The target was a DUF370 domain-containing protein from Eubacteriales, possibly just one domain of it.

Target sequence: MIYMYIHIGGDITLPSDKIIGIFDIEKTSVNKDVNDYLMKLQKQGRIYYVSYDMPKSFIVTKDYVYISNVSVFTLKRRFADNEIRSEI

Starting nanobody (VHH): QVQLVESGGGLVQAGGSLRLSCAASGFDFRLYNMAWFRRAPGKEREFVAAIRAFTGRTYYADSVKGRFTISRDHAKNTVSLQMNSLRPEDTAVYYCAALFDFQDGTVDPDLYDYWGQGTRVTVSA

Here is the predicted structure of the unmutated complex.
Amino acid sequence: MIYMYIHIGGDITLPSDKIIGIFDIEKTSVNKDVNDYLMKLQKQGRIYYVSYDMPKSFIVTKDYVYISNVSVFTLKRRFADNEIRSEI
Amino acid sequence: QVQLVESGGGLVQAGGSLRLSCAASGFDFRLYNMAWFRRAPGKEREFVAAIRAFTGRTYYADSVKGRFTISRDHAKNTVSLQMNSLRPEDTAVYYCAALFDFQDGTVDPDLYDYWGQGTRVTVSA
């Protein structure tokens, strides 16, 4: 299913079907396996900061983790709005 | 090549102060929680303080709250521990540690990715 796009901060817009997860930087607990995966991506240079503003969320895709200044609440609302529109 | 290099340890009288510093290199400092642990003679490593990567939120062991302050300097890639009102029971080797983790408040030394070699603090009565 295509192929709505989600603005995640800065100049970055992602296809919604590429997003594996959206996480709150302060509140999210990730288990060790997920954290090891994120560390692997970090070592491969695949952590992308969308802005210099205070980080609020991180967005996991297959290829990159994006550190975003947009709140999880806002991102999830954008995601839900796209799901409604894609059904129409 | 990751390096964590502690400095600032020494001998001080009870009630005195010391400031420890840890210089970090070889990794993206912005992504790592930084912490201080200590090991007293004959004891296990004990959590002292941590400062979270993104938010700068700080966490302290109950035994040091109000006396110790952790801080970090992103321009210099350093983390510091200001230790005031020192007591003989604060005598230990102090270690700087780094953790790539999006979680809060880990006090478990086995989870930390990188370690310094330590700096000795001795507090005389």
């Amino acid at each position: 299913m295509i192929y709505m796009y989600i603005h995640i901060g800065g100049d970055i817009t992602l296809p919604s079907d590429k997003i594996i997860g959206i996480f709150d930087i302060e509140k999210t607990s990730v288990n060790k396996d997920v954290n090891d995966y994120l560390m692997k991506l970090q070592k491969q240079g695949r952590i992308y900061y969308v802005s210099y503003d205070m980080p609020k969320s991180f967005i996991v895709t297959k290829d990159y983790v994006y550190i975003s200044n947009v709140s999880v609440f806002t991102l999830k609302r954008r995601f839900a709005d796209n799901e409604i529109r894609s059904e129409i | 090549q990751v390096q964590l290099v502690e400095s600032g340890g020494g001998l001080v009288q009870a009630g005195g102060s010391l400031r420890l510093s840890c210089a970090a290199s070889g990794f993206d400092f912005r992504l790592y929680n930084m912490a201080w642990f200590r090991r007293a003679p004959g004891k296990e490593r004990e959590f002292v303080a941590a400062i979270r990567a993104f938010t700068g939120r700080t966490y302290y062991a109950d035994s040091v709250k109000g006396r110790f302050t952790i801080s970090r300097d992103h321009a210099k890639n350093t983390v510091s521990l200001q230790m005031n009102s020192l007591r003989p029971e604060d005598t230990a080797v102090y270690y700087c540690a780094a953790l790539f983790d999006f979680q809060d408040g880990t006090v478990d030394p086995d989870l930390y990715d990188y370690w310094g070699q330590g700096t000795r603090v001795t507090v005389s009565a």

Numbering ran sequentially along each chain, without an antibody scheme. The target's site combined helical residues, including I25, S29, N35, L38, M39 and Q42, with strand residues Y49 and I67 and loop residues such as V30, Y52 and P55. The nanobody met this mix of hydrophobic and polar groups with all three CDR loops. Every structure and binding outcome here was computed, and none was measured. Each variant was compared with the baseline, the best design up to that point.

## Variant 1: Q103->R

The predicted binding call for Q103->R, in CDR3, was a loss. The glutamine had rested against target S29 and V30 and hydrogen-bonded to the V30 backbone. The arginine variant could not be placed reliably, so a poor fit of the longer, charged side chain was only an inference.

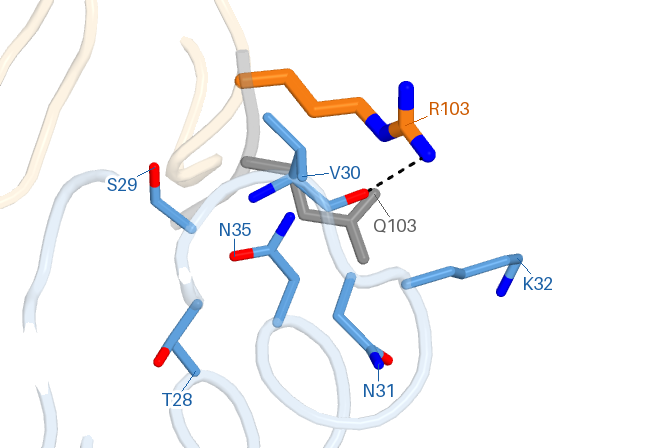
Q103->R near target S29, V30 and K32, with the old side chain gray, the new one orange and target residues blue. In every panel, a dashed line is a polar contact in that particular model; the text follows the consensus of the predictions, so the two can differ.

## Variant 2: D113->Y

Once D113->Y was in CDR3, affinity was expected to be lower. The aspartate had lain against target M39. An aromatic ring can suit a methionine neighbor, but this variant gave no dependable structure to show why it fell short.

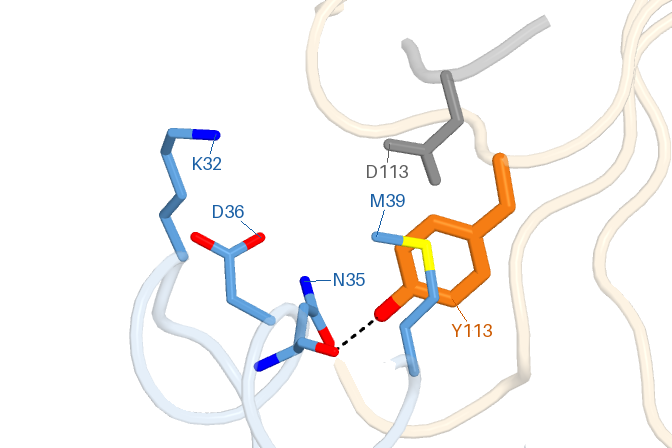
D113->Y beside target K32, N35, D36 and M39.

## Variant 3: D28->H

The bottom line on D28->H, in CDR1, was poorer predicted binding. The aspartate had only grazed target Q42 and Y49, and with histidine the binding geometry became uncertain. Such faint contacts did not explain the loss. The starting design remained the baseline.

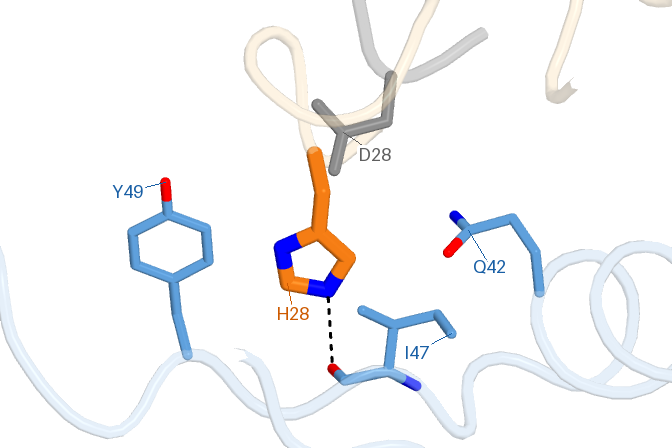
D28->H near target Q42, I47 and Y49.

## Variant 4: D101->G

D101->G, in CDR3, was flagged as probably far tighter than the baseline in the prediction, and was carried forward. The aspartate had hardly reached target N35, and glycine made no lasting contact. Nearby, binder F102 gained packing against target I47 and binder D104 a backbone hydrogen bond to target S29, while binder R52 lost its bond to the target E26 backbone. Removing a poorly partnered charge may have let the loop settle.

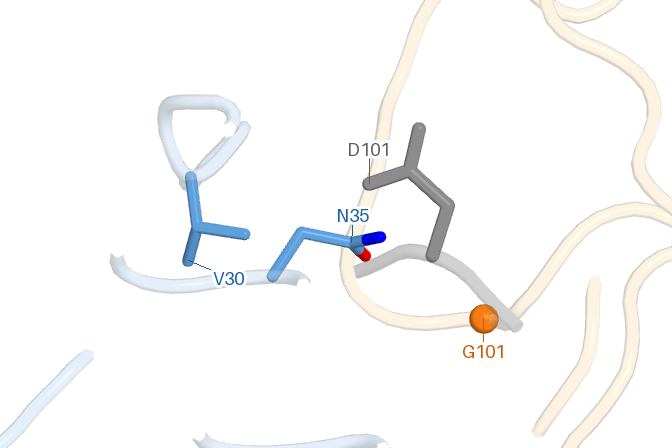
D101->G with target V30 and N35.

## Variant 5: Q103->L

For Q103->L, the computed binding call was a gain. In the new baseline, this CDR3 glutamine had leaned on target N35. Leucine kept that contact, reached target K32 and added a backbone hydrogen bond to N35. A neutral, hydrophobic side chain plausibly suited the hydrocarbon stretch of the lysine. The baseline became D101->G/Q103->L.

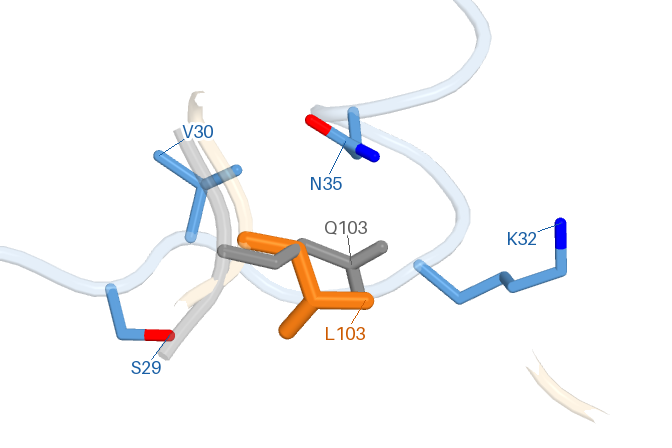
Q103->L among target S29, V30, K32 and N35.

## Variant 6: G101->A

With G101->A in CDR3, modelled affinity was lower. Glycine had just brushed target N35, and alanine found no stable partner. Binder F100 and F102 both lost backbone hydrogen bonds to N35, although binder Y32 gained a bond to target Q42. The methyl group seemed to disturb the loop without supplying a contact in return.

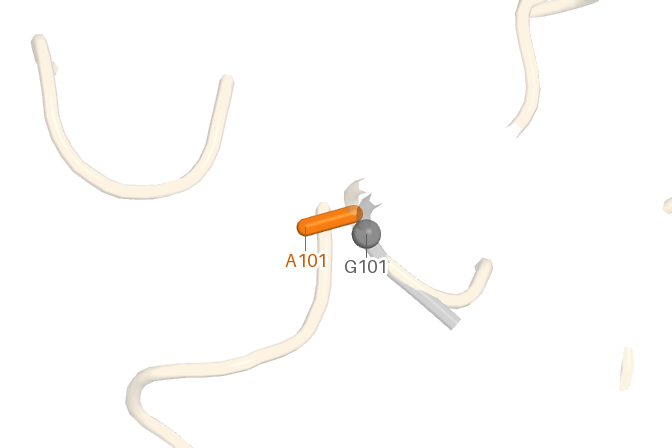
G101->A, with no target residue close enough to be drawn.

## Variant 7: F100->M

F100->M, in CDR3, came down to much poorer predicted binding. Phenylalanine had nestled against target N35, L38, M39, Q42 and I47, with a backbone hydrogen bond to N35. No trustworthy complex emerged with methionine. Though also hydrophobic, its flexible chain probably could not replace a broad, rigid ring.

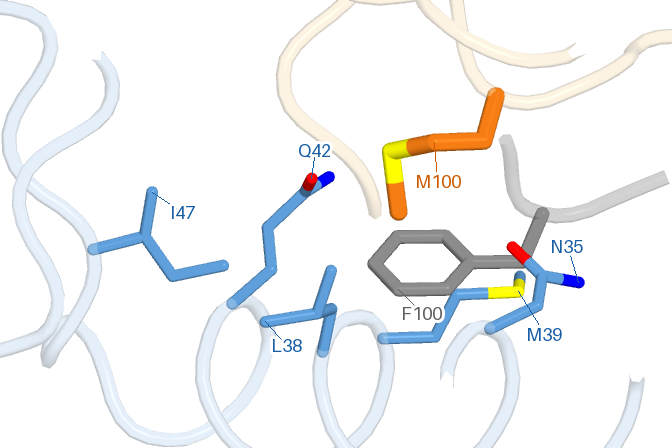
F100->M against target N35, L38, M39, Q42 and I47.

## Variant 8: D113->W

The prediction flagged D113->W as probably far looser than the baseline. The aspartate had touched target M39 while sitting near the like charge of target D36. Tryptophan hydrogen-bonded to target N35 and spread over L38, M39 and Q42, but the nanobody shifted. Binder R30 traded target Y49 for Y52, and binder L31 left target Q42. The bulky ring apparently bought local contacts at the expense of the overall fit.

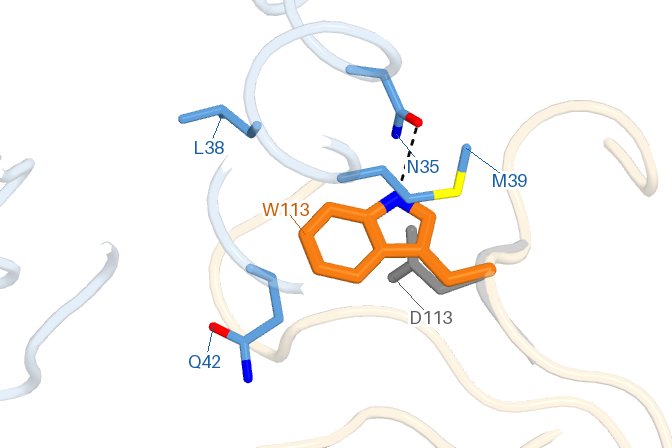
D113->W by target N35, L38, M39 and Q42, with the old binder laid onto the new pose.

## Variant 9: D113->K

The modelled binding call for D113->K was a large loss. Reversing the charge near target D36 might have looked attractive, yet the variant had no reliable placement on the target. Together with the aromatic replacements, this suggested that the small aspartate mattered for fit or loop shape despite its acidic neighbor.

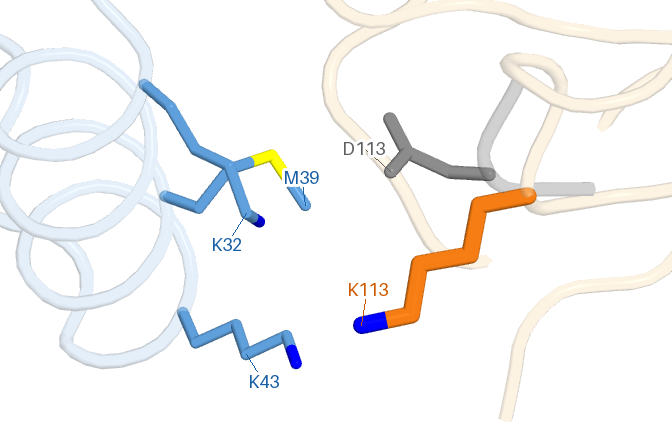
D113->K near target K32, M39 and K43.

## Variant 10: L31->P

Once L31->P was in CDR1, predicted affinity fell. Leucine had contacted target Q42 and Y49, whereas proline kept only Y49. Binder D28 and R30 picked up target Y52, but R30 lost Y49, and binder F54 lost target I25 and Y49. Proline's constrained backbone may have repositioned the surrounding residues.

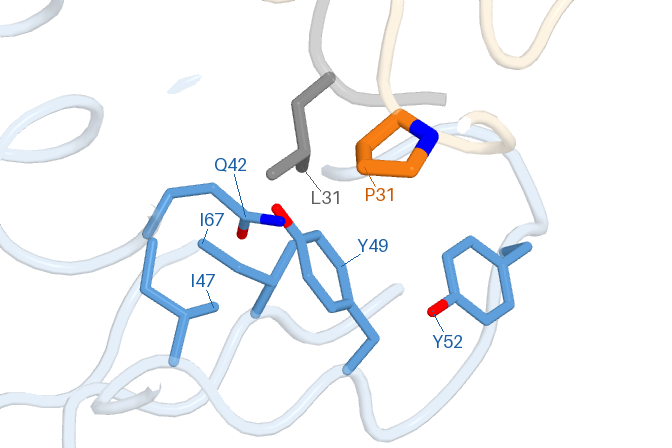
L31->P with target Q42, I47, Y49 and Y52.

## Variant 11: Y32->I

The verdict on Y32->I, in CDR1, was that predicted binding was essentially unaffected. Tyrosine had rested on target M39, while isoleucine made no persistent contact. Binder F27 gained contact with M39 as binder D113 lost it, so the rearrangements may have balanced out. The baseline kept its tyrosine.

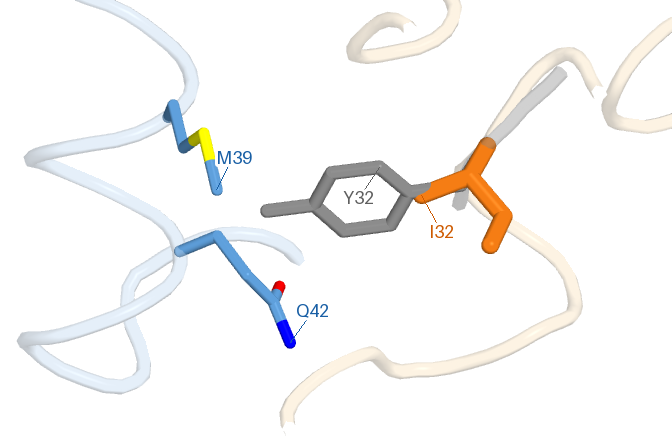
Y32->I near target M39 and Q42.

## Variant 12: R30->W

R30->W, in CDR1, was flagged by the modelling as probably looser than the baseline. Arginine had lain along target Y49, with a backbone hydrogen bond to it, and tryptophan met target P55 instead. Despite some new contacts elsewhere, binder L103 and D104 lost their backbone hydrogen bonds to target N35 and S29, respectively. The cost may thus have arisen partly in CDR3.

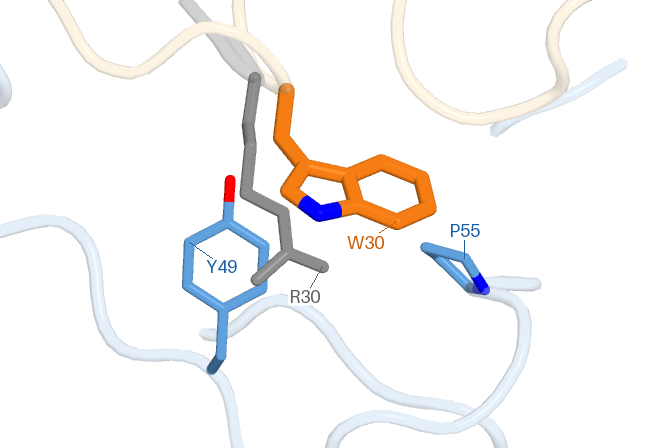
R30->W beside target Y49 and P55.

## Variant 13: F100->L

The computed binding call for F100->L was a heavy loss. The ring's seat against target L38, M39 and their neighbors gave way to an uncertain complex. With leucine faring as methionine had, this CDR3 position appeared to need aromatic shape as well as hydrophobicity.

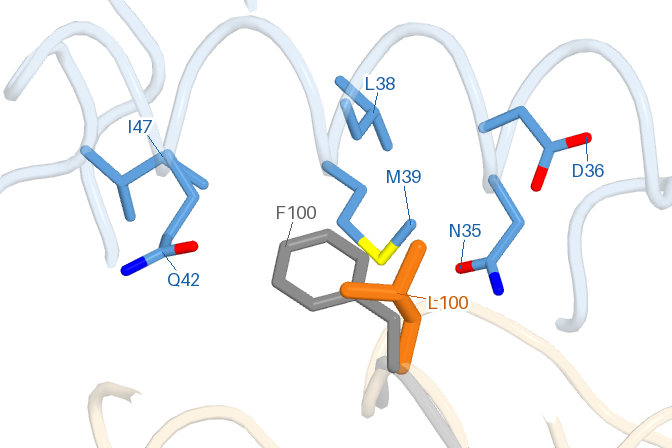
F100->L by target N35, L38, M39 and Q42, with the variant laid onto the earlier design's pose.

## Variant 14: G101->W

Once G101->W was in the sequence, affinity was predicted to be higher. Where glycine had only skimmed target N35, tryptophan reached target I25, Y49, P55 and I67 and hydrogen-bonded to Y49. The nanobody shifted, bringing binder R30 and F54 onto target Y52, while R30 left Y49 and F54 left I25. Unlike alanine, the indole seemed large enough to repay a rearrangement by covering a hydrophobic patch. The baseline now carried W101 and L103.

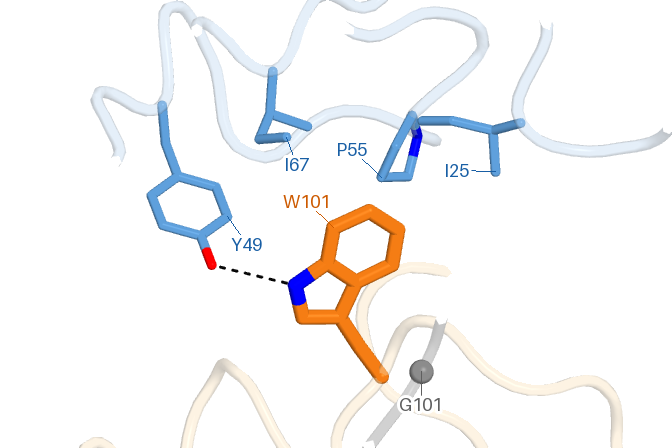
G101->W among target I25, Y49, P55 and I67.

## Variant 15: L103->E

The bottom line on L103->E was far poorer computed binding. Leucine had sat against target N35, which glutamate scarcely reached. The nanobody moved, and binder R30 lost its hydrogen bond to target Y52, while binder F54 and T55 left target Y52 and M54. Given the earlier arginine result, charge of either sign seemed unwelcome here.

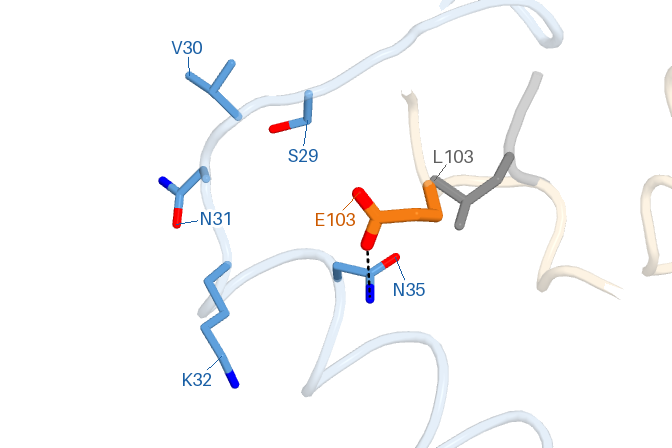
L103->E near target S29, V30, K32 and N35.

## Variant 16: W101->L

W101->L was flagged in the prediction as probably much looser than the baseline. Leucine gave up the indole's contacts with target I25, Y49, P55 and I67, including the hydrogen bond, and merely grazed target N35. Binder R30 and F54 also let go of target Y52. Leucine presumably lacked the reach to hold this arrangement, and tryptophan stayed.

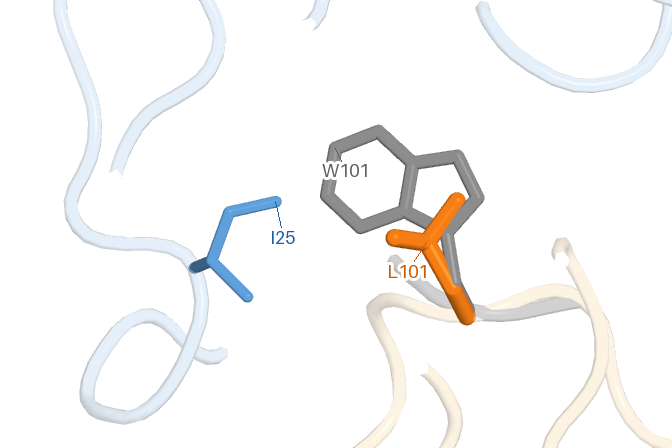
W101->L by target I25, with the old binder laid onto the new pose.

## The resulting design

The best design overall carried D101->W/Q103->L. It was predicted to bind far better than the starting nanobody, and its interface was modelled with confidence.

Final sequence: QVQLVESGGGLVQAGGSLRLSCAASGFDFRLYNMAWFRRAPGKEREFVAAIRAFTGRTYYADSVKGRFTISRDHAKNTVSLQMNSLRPEDTAVYYCAALFWFLDGTVDPDLYDYWGQGTRVTVSA

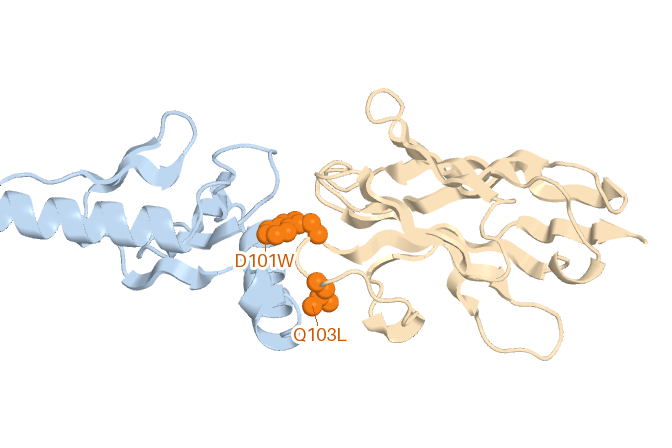
The whole final complex, with the target pale blue, the binder pale orange and the side chains of D101->W/Q103->L as orange spheres.

## What the target wanted

The predictions favored an aromatic run in the binder's CDR3. F100 covered target L38, M39 and Q42, while W101 occupied the patch formed by target I25, Y49, P55 and I67. Binder F102, never mutated, lay against target I25, V34, L38 and their neighbors. Next along the loop, a neutral leucine was preferred at 103 beside target N35, and binder D104 hydrogen-bonded to target S29. Around this core, the predictions favored keeping binder D28, R30, L31 and D113, while position 32 tolerated isoleucine.

They argued against flexible or branched substitutes for the binder's ring at 100, charge at 103, large side chains at 113, tryptophan at 30 and proline at 31. At 101, glycine was preferred to aspartate or alanine, but the strongest predicted binding came from a tryptophan that could both cover the hydrophobic patch and hydrogen-bond to target Y49.